A phenylalanine on one of the target's helices offers a broad nonpolar surface in a site otherwise rich in charged and polar residues. The target is a DUF35 domain-containing protein from Verrucomicrobiota, possibly a single domain of it, and the binder is a 121-residue nanobody. All structures and outcomes here are computed, so experiments might show something different.

Target sequence: MSAPEEPTNNRLKQAEKITSHPEQYKVCEACGSIVVTRAVTCPSCHGYRFDASSFRVVSQAKDLAMRAAHSVLASDLM

Starting nanobody: QVQLVESGGGLVQAGGSLRLSCAASGYTSRIRWMGWFRQAPGKEREGVAAMSTITGETLYADSVKGRFTISRDKGKNTVYLQMDSLKPEDTATYYCAAFVRIRSGNLRTQWGQGTQVTVSS

This is the structural model for those sequences.
């Protein structure tokens, strides 16, 4: 049904969205989740500490996209 | 664990150059990005330059593009920051940083001790 490249493309597109406007995001210092700047707590780990550096946002987004490209299974995307 | 050792900071006249070095040791196989951040007194820490250890892709802050160049020794976990055309506003403590993949697949930042760069007018 779905090809493995489709999940990889979606994650690359999501990473491109984040990296094009990194000022809209921040990274949870505890777990590394990328969240919008208005979030008060991390939805994944409930932490309150964030790194809003564009460098950290961009590097995290790109690393997650690379992981998806190398080890993505069809189940990573619904 | 990863240890980071910086060197190369100092005092330089505006328009001058400096080269920073950062050597990583320990469990370096999980380092995904290495780079530099800086913090001036009274300001928040900001990213300067970073390089992917996987692809070699580079990132630069807009304020340093065309003046600073990040590079890496082939086969080693040492990164350099060549800083040219330095301005007084580049004065800051410069920190080496490594973004290290942890078990969950996310990145954790390991910091160096920092080295002072002072640019006089």
């Amino acid at each position: 049904m779905s090809a493995p490249e489709e999940p990889t493309n979606n994650r690359l597109k999501q990473a491109e969205k984040i990296t094009s406007h990194p000022e809209q995001y921040k990274v949870c210092e505890a777990c590394g989740s990328i969240v919008v700047t208005r979030a008060v707590t991390c939805p994944s780990c409930h932490g309150y500490r964030f790194d809003a550096s564009s460098f950290r946002v961009v590097s995290q987004a790109k690393d997650l996209a690379m992981r998806a490209a190398h080890s993505v299974l069809a189940s990573d995307l619904m | 664990q990863v240890q980071l050792v910086e060197s190369g900071g100092g005092l330089v006249q505006a328009g001058g150059s400096l080269r920073l070095s950062c050597a990583a040791s320990g469990y370096t196989s999980r380092i995904r990005w290495m780079g530099w951040f800086r913090q001036a007194p009274g300001k928040e820490r900001e990213g300067v330059a970073a390089m992917s250890t996987i692809t070699g892709e580079t990132l630069y802050a807009d304020s340093v593009k065309g003046r600073f160049t990040i590079s890496r020794d082939k086969g080693k976990n040492t990164v350099y920051l060549q800083m040219d055309s330095l301005k007084p506003e580049d004065t800051a403590t410069y920190y080496c940083a490594a973004f290290v993949r942890i078990r969950s697949g996310n990145l954790r930042t390991q910091w160096g001790q920092g080295t002072q760069v002072t640019v006089s007018s």

Residues are numbered sequentially along each chain, without an antibody numbering scheme. At the outset, binder F37, A50, L59 and A61 gather around that phenylalanine, target F55. Binder E57 forms a salt bridge with target K62, while CDR3 reaches target C31, G32, R56 and Q60. Each variant is made from the current lead, the best design so far, and compared with it.

## Variant 1: L59F/N106Y

The L59F/N106Y variant is predicted to bind less tightly than the starting design. In CDR2, L59 rests against target F55 and V58. In CDR3, N106 lies against target C31 and G32, hydrogen bonding to the C31 backbone and to Q60. With aromatic rings at both positions, no reliable pose emerges. Either ring may be too bulky, but their effects cannot be separated.

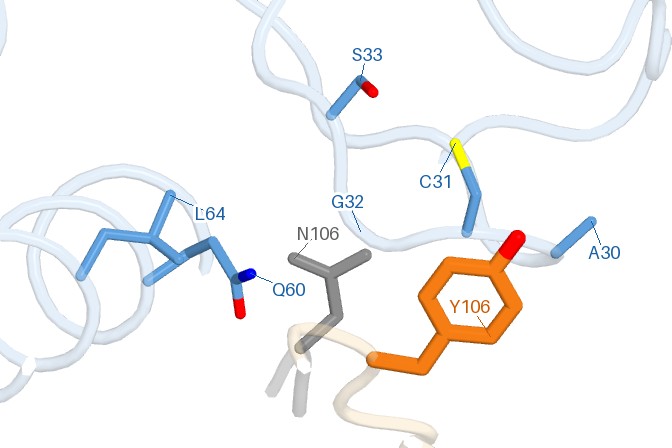
N106Y near target C31, G32 and Q60, with the old side chain gray, the new one orange and target residues blue. Throughout, dashed lines are the polar contacts of just the one model drawn; the text follows the consensus of the predictions, so the two can differ.

## Variant 2: L107V

Of the starting design and the L107V variant, the better predicted binder is the variant. The CDR3 leucine touches target Q60 and D63, and its backbone hydrogen bonds to R56 and Q60. Valine only grazes target V27, E29, R56 and Q60. The pose shifts: binder N106 no longer lies against target C31 and G32, and binder W33 gains a hydrogen bond to target D63. The benefit may come from this repositioning, since valine itself contributes little contact. L107V is carried forward.

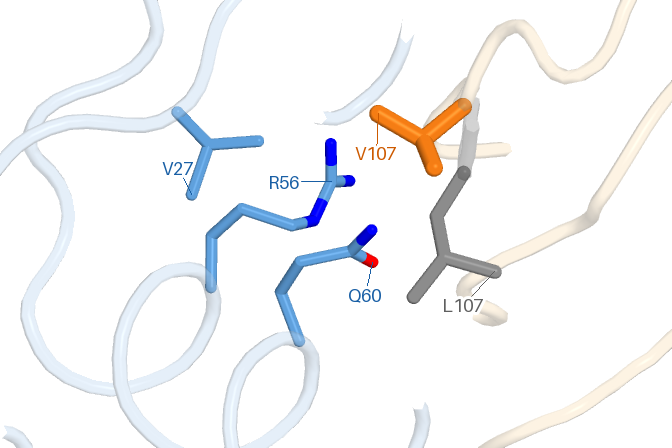
L107V near target V27, R56 and Q60, with the old binder laid onto the new pose.

## Variant 3: R30S/V107H

R30S/V107H is a predicted improvement on the current lead. Position 30, in CDR1, has no stable target contact with either residue. H107, unlike valine, settles against target E29, C31 and G32, pairs backbone to backbone with E29, and hydrogen bonds to the A30 backbone and, through its own backbone, to R56.

Binder R108 also gains a backbone bond to target E29, though it now approaches the like-charged target R49, and binder T109 loses its bond to target R56. A compact polar ring plausibly suits a loop with exposed backbone, but R30S may also contribute. Both edits are kept.

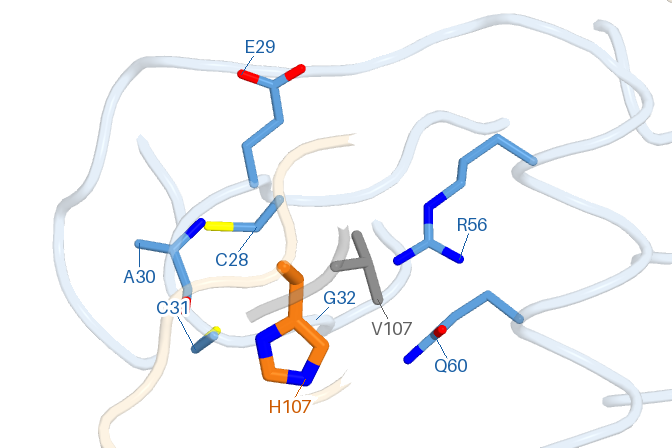
V107H among target E29, A30, C31, G32 and R56.

## Variant 4: I54V/H107W

The I54V/H107W change greatly decreases predicted affinity. It shortens a CDR2 side chain touching target M66 and enlarges the ring lying against target E29, C31 and G32. The model cannot place the binder with confidence. Tryptophan may outgrow the space histidine fills, although I54V could share responsibility.

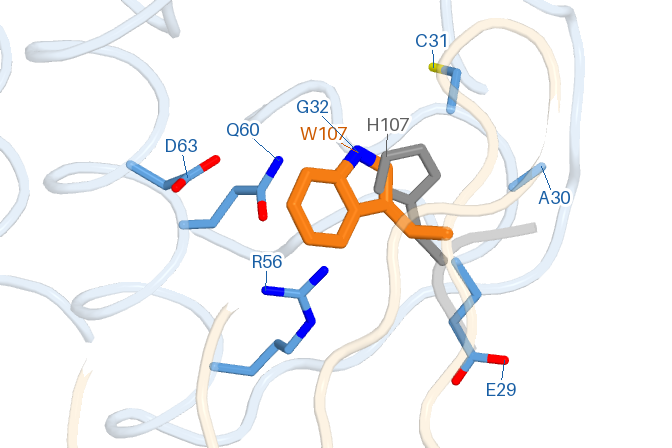
H107W beside target E29, C31, G32 and R56.

## Variant 5: L59F/R108K

The L59F/R108K variant looks like a large step backward in the predictions. In the lead, R108 of CDR3 makes a salt bridge and a backbone bond with target E29, while L59 meets target F55 and V58. Lysine keeps the charge but lacks arginine's broad hydrogen-bonding group. The pose becomes uncertain, as in the earlier pair containing L59F, which casts suspicion on that edit without isolating it.

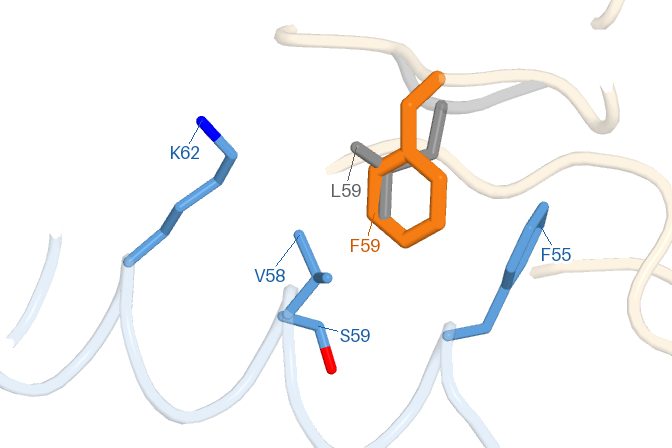
L59F near target F55 and V58, with the variant laid onto the earlier design's pose.

## Variant 6: F99I

The F99I variant is predicted to bind far less tightly than the current lead. F99, in CDR3, lies against target F55, R56 and S59, and isoleucine yields no dependable pose. Hydrophobicity alone appears insufficient: a flat ring can cover aromatic and arginine side chains in a way that a shorter, branched group cannot.

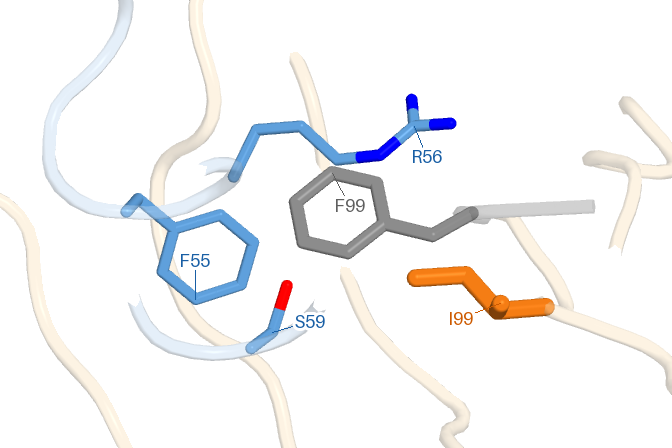
F99I beside target F55, R56 and S59.

## Variant 7: T55L/V100M

Between the current lead and T55L/V100M, the predictions strongly favor the lead. T55 in CDR2 only brushes target M66, and V100 in CDR3 only brushes target R56. Larger nonpolar side chains might extend such contacts, but here the binding mode becomes uncertain. The light original contacts do not reveal which edit is responsible.

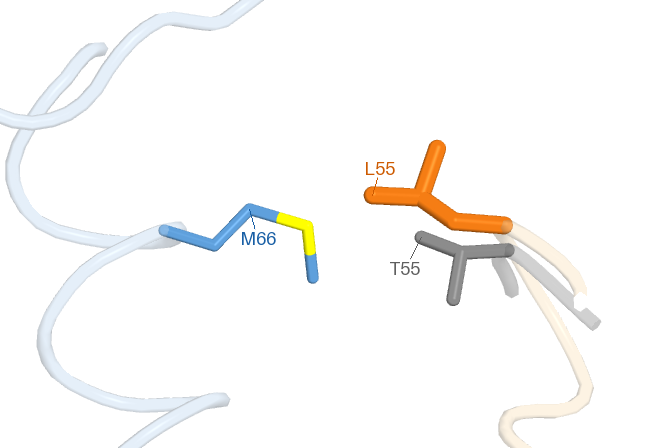
T55L next to target M66.

## Variant 8: W33K

W33K is a large predicted regression from the current lead. The CDR1 tryptophan lies along target S59 and K62 and hydrogen bonds to D63. Lysine could in principle pair with that aspartate, yet no convincing complex results. It probably sacrifices too much ring surface, and may bring positive charge close to target K62.

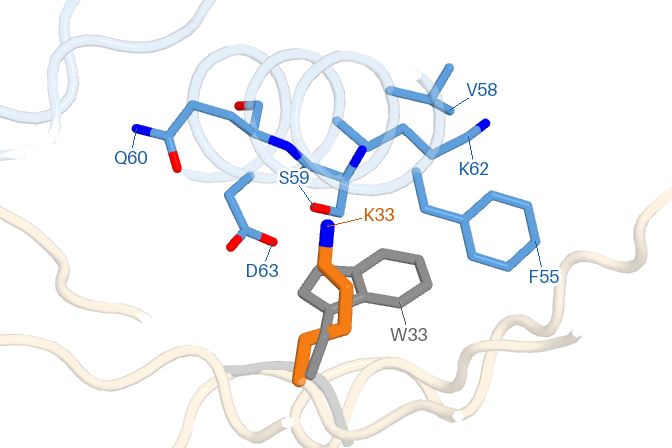
W33K near target S59, K62 and D63, with the variant laid onto the earlier design's pose.

## Variant 9: T109S

The T109S change sharply decreases computed affinity. Threonine and serine at this CDR3 position both make only glancing contact with target D51 and R56. Elsewhere, binder F37 and T55 even gain contact with target F55 and M66, respectively. These contacts do not explain the loss; threonine's branching may help shape the loop.

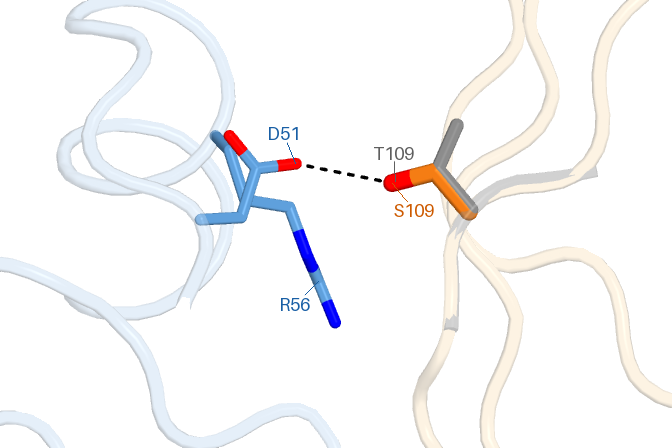
T109S near target D51 and R56.

## Variant 10: R108T/T109S

In the model, R108T/T109S looks like a major setback. T108 touches target C31 and hydrogen bonds to R56 and the E29 backbone, but the salt bridge to E29 is gone. S109 has no lasting contact. Binder H107 loses its backbone pairing with target E29, and binder F99 leaves target F55 as binder F37 meets it. Since T109S alone is already very costly, the effect of R108T remains unclear.

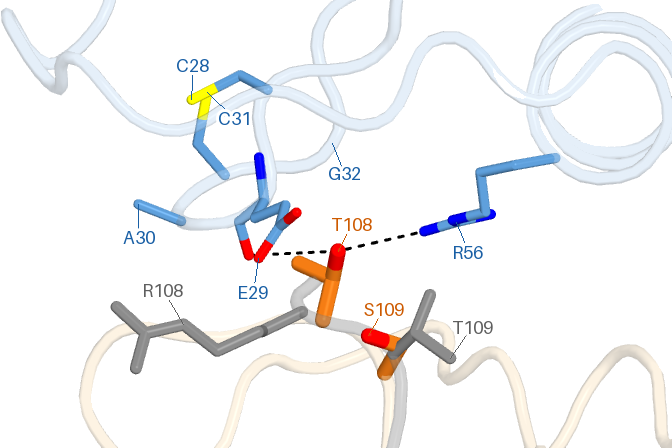
R108T/T109S near target E29, C31 and R56, with the old binder laid onto the new pose.

## Variant 11: H107I

The H107I variant is expected to bind less tightly than the current lead. Isoleucine keeps the backbone pairing with target E29 and touches G32 and R56, but loses the contact with C31 and the hydrogen bonds to A30 and R56. Binder R108 also loses its backbone bond to target E29. This single edit suggests that histidine's shape and polarity matter beyond simply filling space.

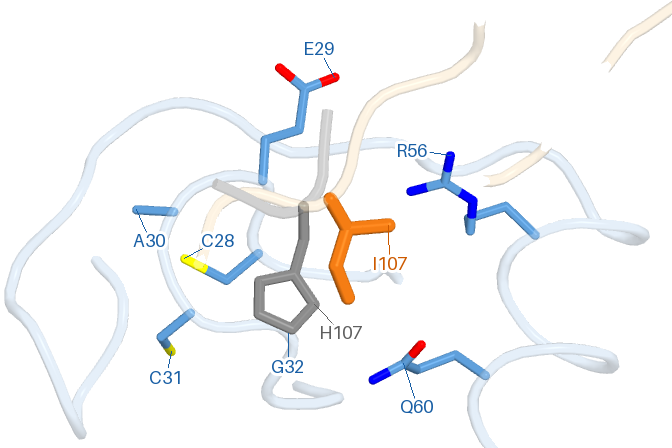
H107I among target E29, A30, C31, G32 and R56.

## Variant 12: A50S

Of the current lead and the A50S variant, the lead is by far the better predicted binder. A50, in CDR2, presents its methyl group to target F55, and with serine the model finds no trustworthy pose. A hydroxyl buried against that ring would probably shed water without finding a good hydrogen-bond partner.

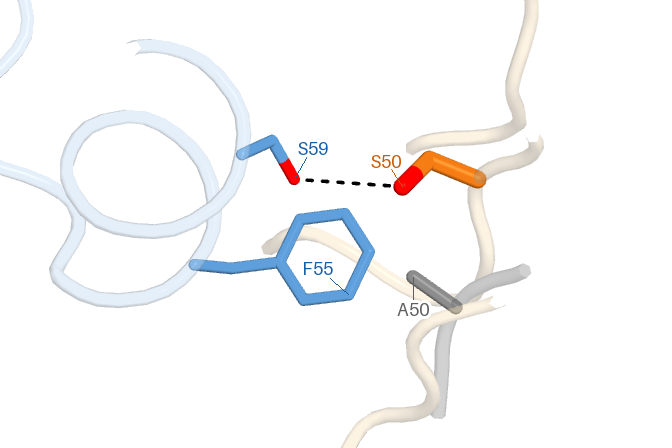
A50S near target F55 and S59.

## Variant 13: A50F

A50F is a predicted regression from the current lead. Phenylalanine preserves the contact with target F55, and binder W33 gains contact with target D63, but binder R108 loses its backbone bond to target E29. The extra bulk may nudge the binder out of position. The penalty is smaller than with serine, suggesting that this spot tolerates size more readily than polarity.

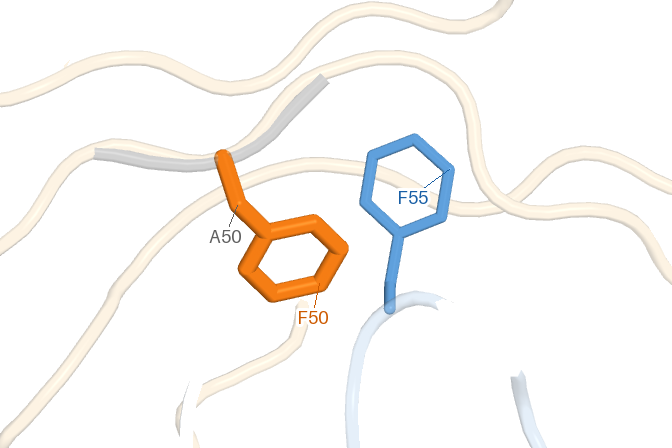
A50F against target F55.

## Variant 14: L59W

The L59W change greatly lowers predicted affinity. Leucine fits against target F55 and V58, whereas tryptophan leaves the complex poorly defined. With no accompanying edit, this points to position 59 itself, where a large, rigid ring probably cannot be accommodated.

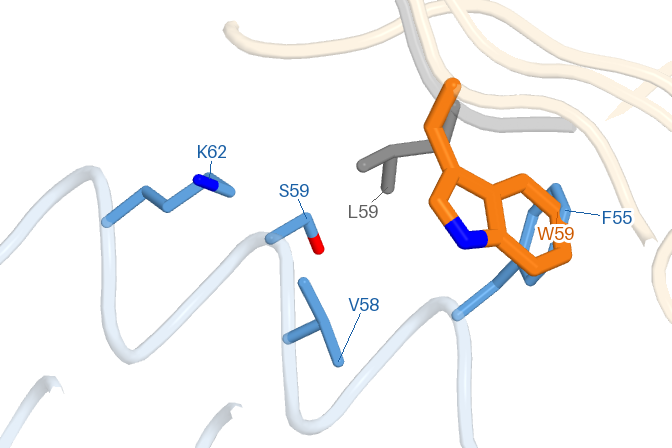
L59W near target F55 and V58, with the variant laid onto the earlier design's pose.

## Variant 15: T109E

By prediction, T109E looks like a large step backward. Threonine sits lightly against target D51 and R56, and glutamate gives no credible pose. Its charge could attract R56 but repel D51. Because neutral serine also fares badly, loss of threonine's branched shape may be the common cause.

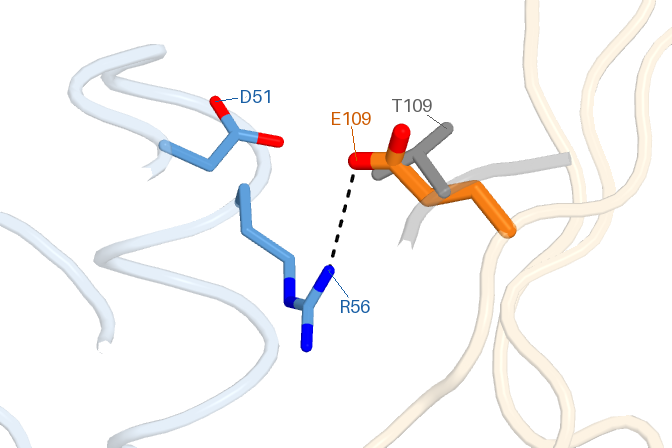
T109E near target D51 and R56.

## Variant 16: F99Y

The F99Y variant is predicted to bind much less tightly than the current lead. Tyrosine retains the ring that meets target F55, R56 and S59, adding only a hydroxyl, yet the binder can no longer be placed reliably. Together with F99I, this suggests a snug, flat space with no room for a polar tip.

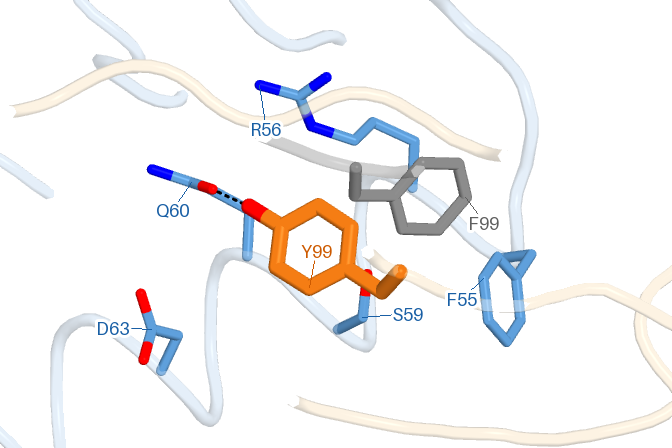
F99Y among target F55, R56, S59, Q60 and D63.

## Variant 17: L59Y

Between the current lead and L59Y, the model prefers the lead by a wide margin. Leucine's contacts with target F55 and V58 again give way to an uncertain pose. Every variant with a ring at this position has fared worse, consistent with a patch better matched by a medium-sized aliphatic side chain.

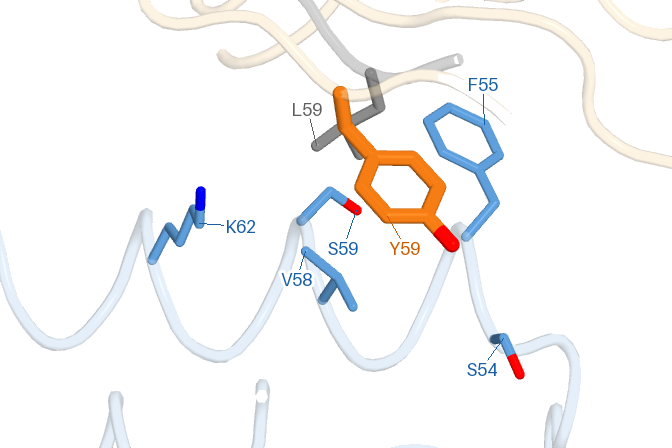
L59Y near target F55, V58 and K62.

## Variant 18: V100P

V100P is a predicted improvement on the current lead. Proline, like valine, only skims target R56, so the differences lie elsewhere. Binder I102 gains contact with target D63 and L64, binder W33 rests more fully on target D63, and binder R101 no longer sits near the like-charged target R67. Binder R108 does lose its backbone bond to target E29. Proline restricts the backbone and may hold CDR3 in a shape that suits the helix. The edit is carried forward.

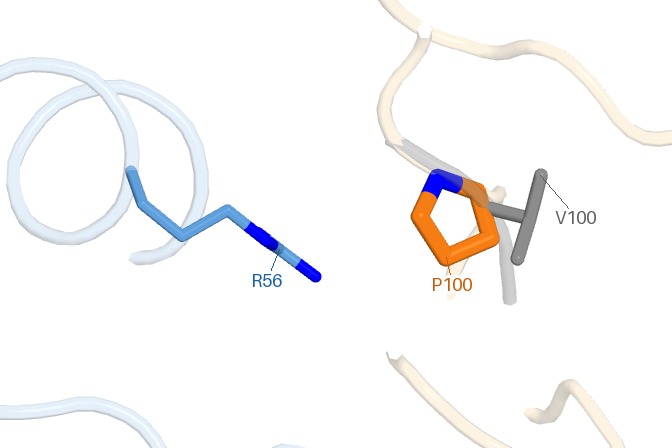
V100P next to target R56.

## Variant 19: W33F

The W33F change substantially decreases predicted affinity. Tryptophan spans target S59, K62 and D63 and hydrogen bonds to D63, whereas phenylalanine retains only the contact with S59. Taken with W33K, this suggests that the position needs both a broad ring and a hydrogen-bond donor.

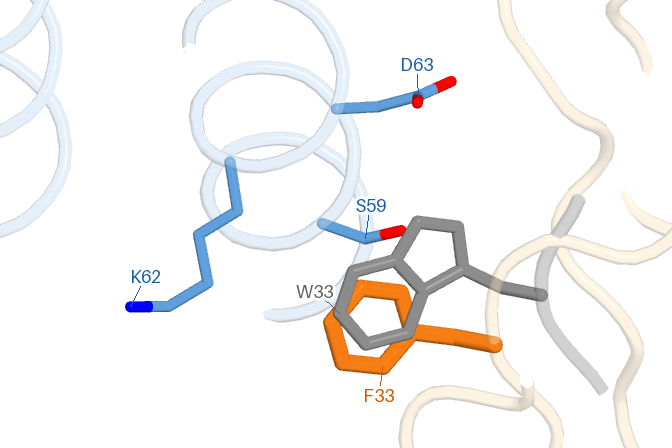
W33F beside target S59, K62 and D63.

## The resulting design

The best design overall carries R30S/V100P/L107H relative to the start. It is predicted to bind far better than the starting nanobody, with moderate confidence in the modelled interface.

Final sequence: QVQLVESGGGLVQAGGSLRLSCAASGYTSSIRWMGWFRQAPGKEREGVAAMSTITGETLYADSVKGRFTISRDKGKNTVYLQMDSLKPEDTATYYCAAFPRIRSGNHRTQWGQGTQVTVSS

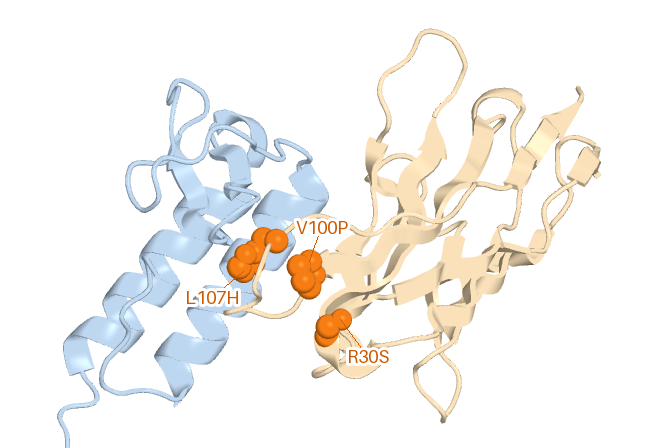
The final complex, with the target pale blue, the binder pale orange and side chains that differ from the start shown as orange spheres.

The predictions favor a closely fitted nonpolar surround for target F55: a small alanine at binder position 50, an aliphatic leucine at 59 and an unsubstituted phenyl ring at 99. Along the same helix they favor tryptophan at 33, covering target S59 and K62 and bonding to D63. The salt bridge from binder E57 to target K62 is also present in the final design, though no edit tests it.

In CDR3, the predictions favor histidine at 107 against the target's E29 to G32 stretch, proline at 100, which appears to bring I102 onto the helix, and threonine at 109, which ends up hydrogen bonded to target D51. They disfavor rings at 59, added hydroxyls at 50 or 99, and bulk at 50. Even conservative-looking edits such as W33F and T109S carry large predicted costs, so matching a side chain's general class is seldom enough at this site.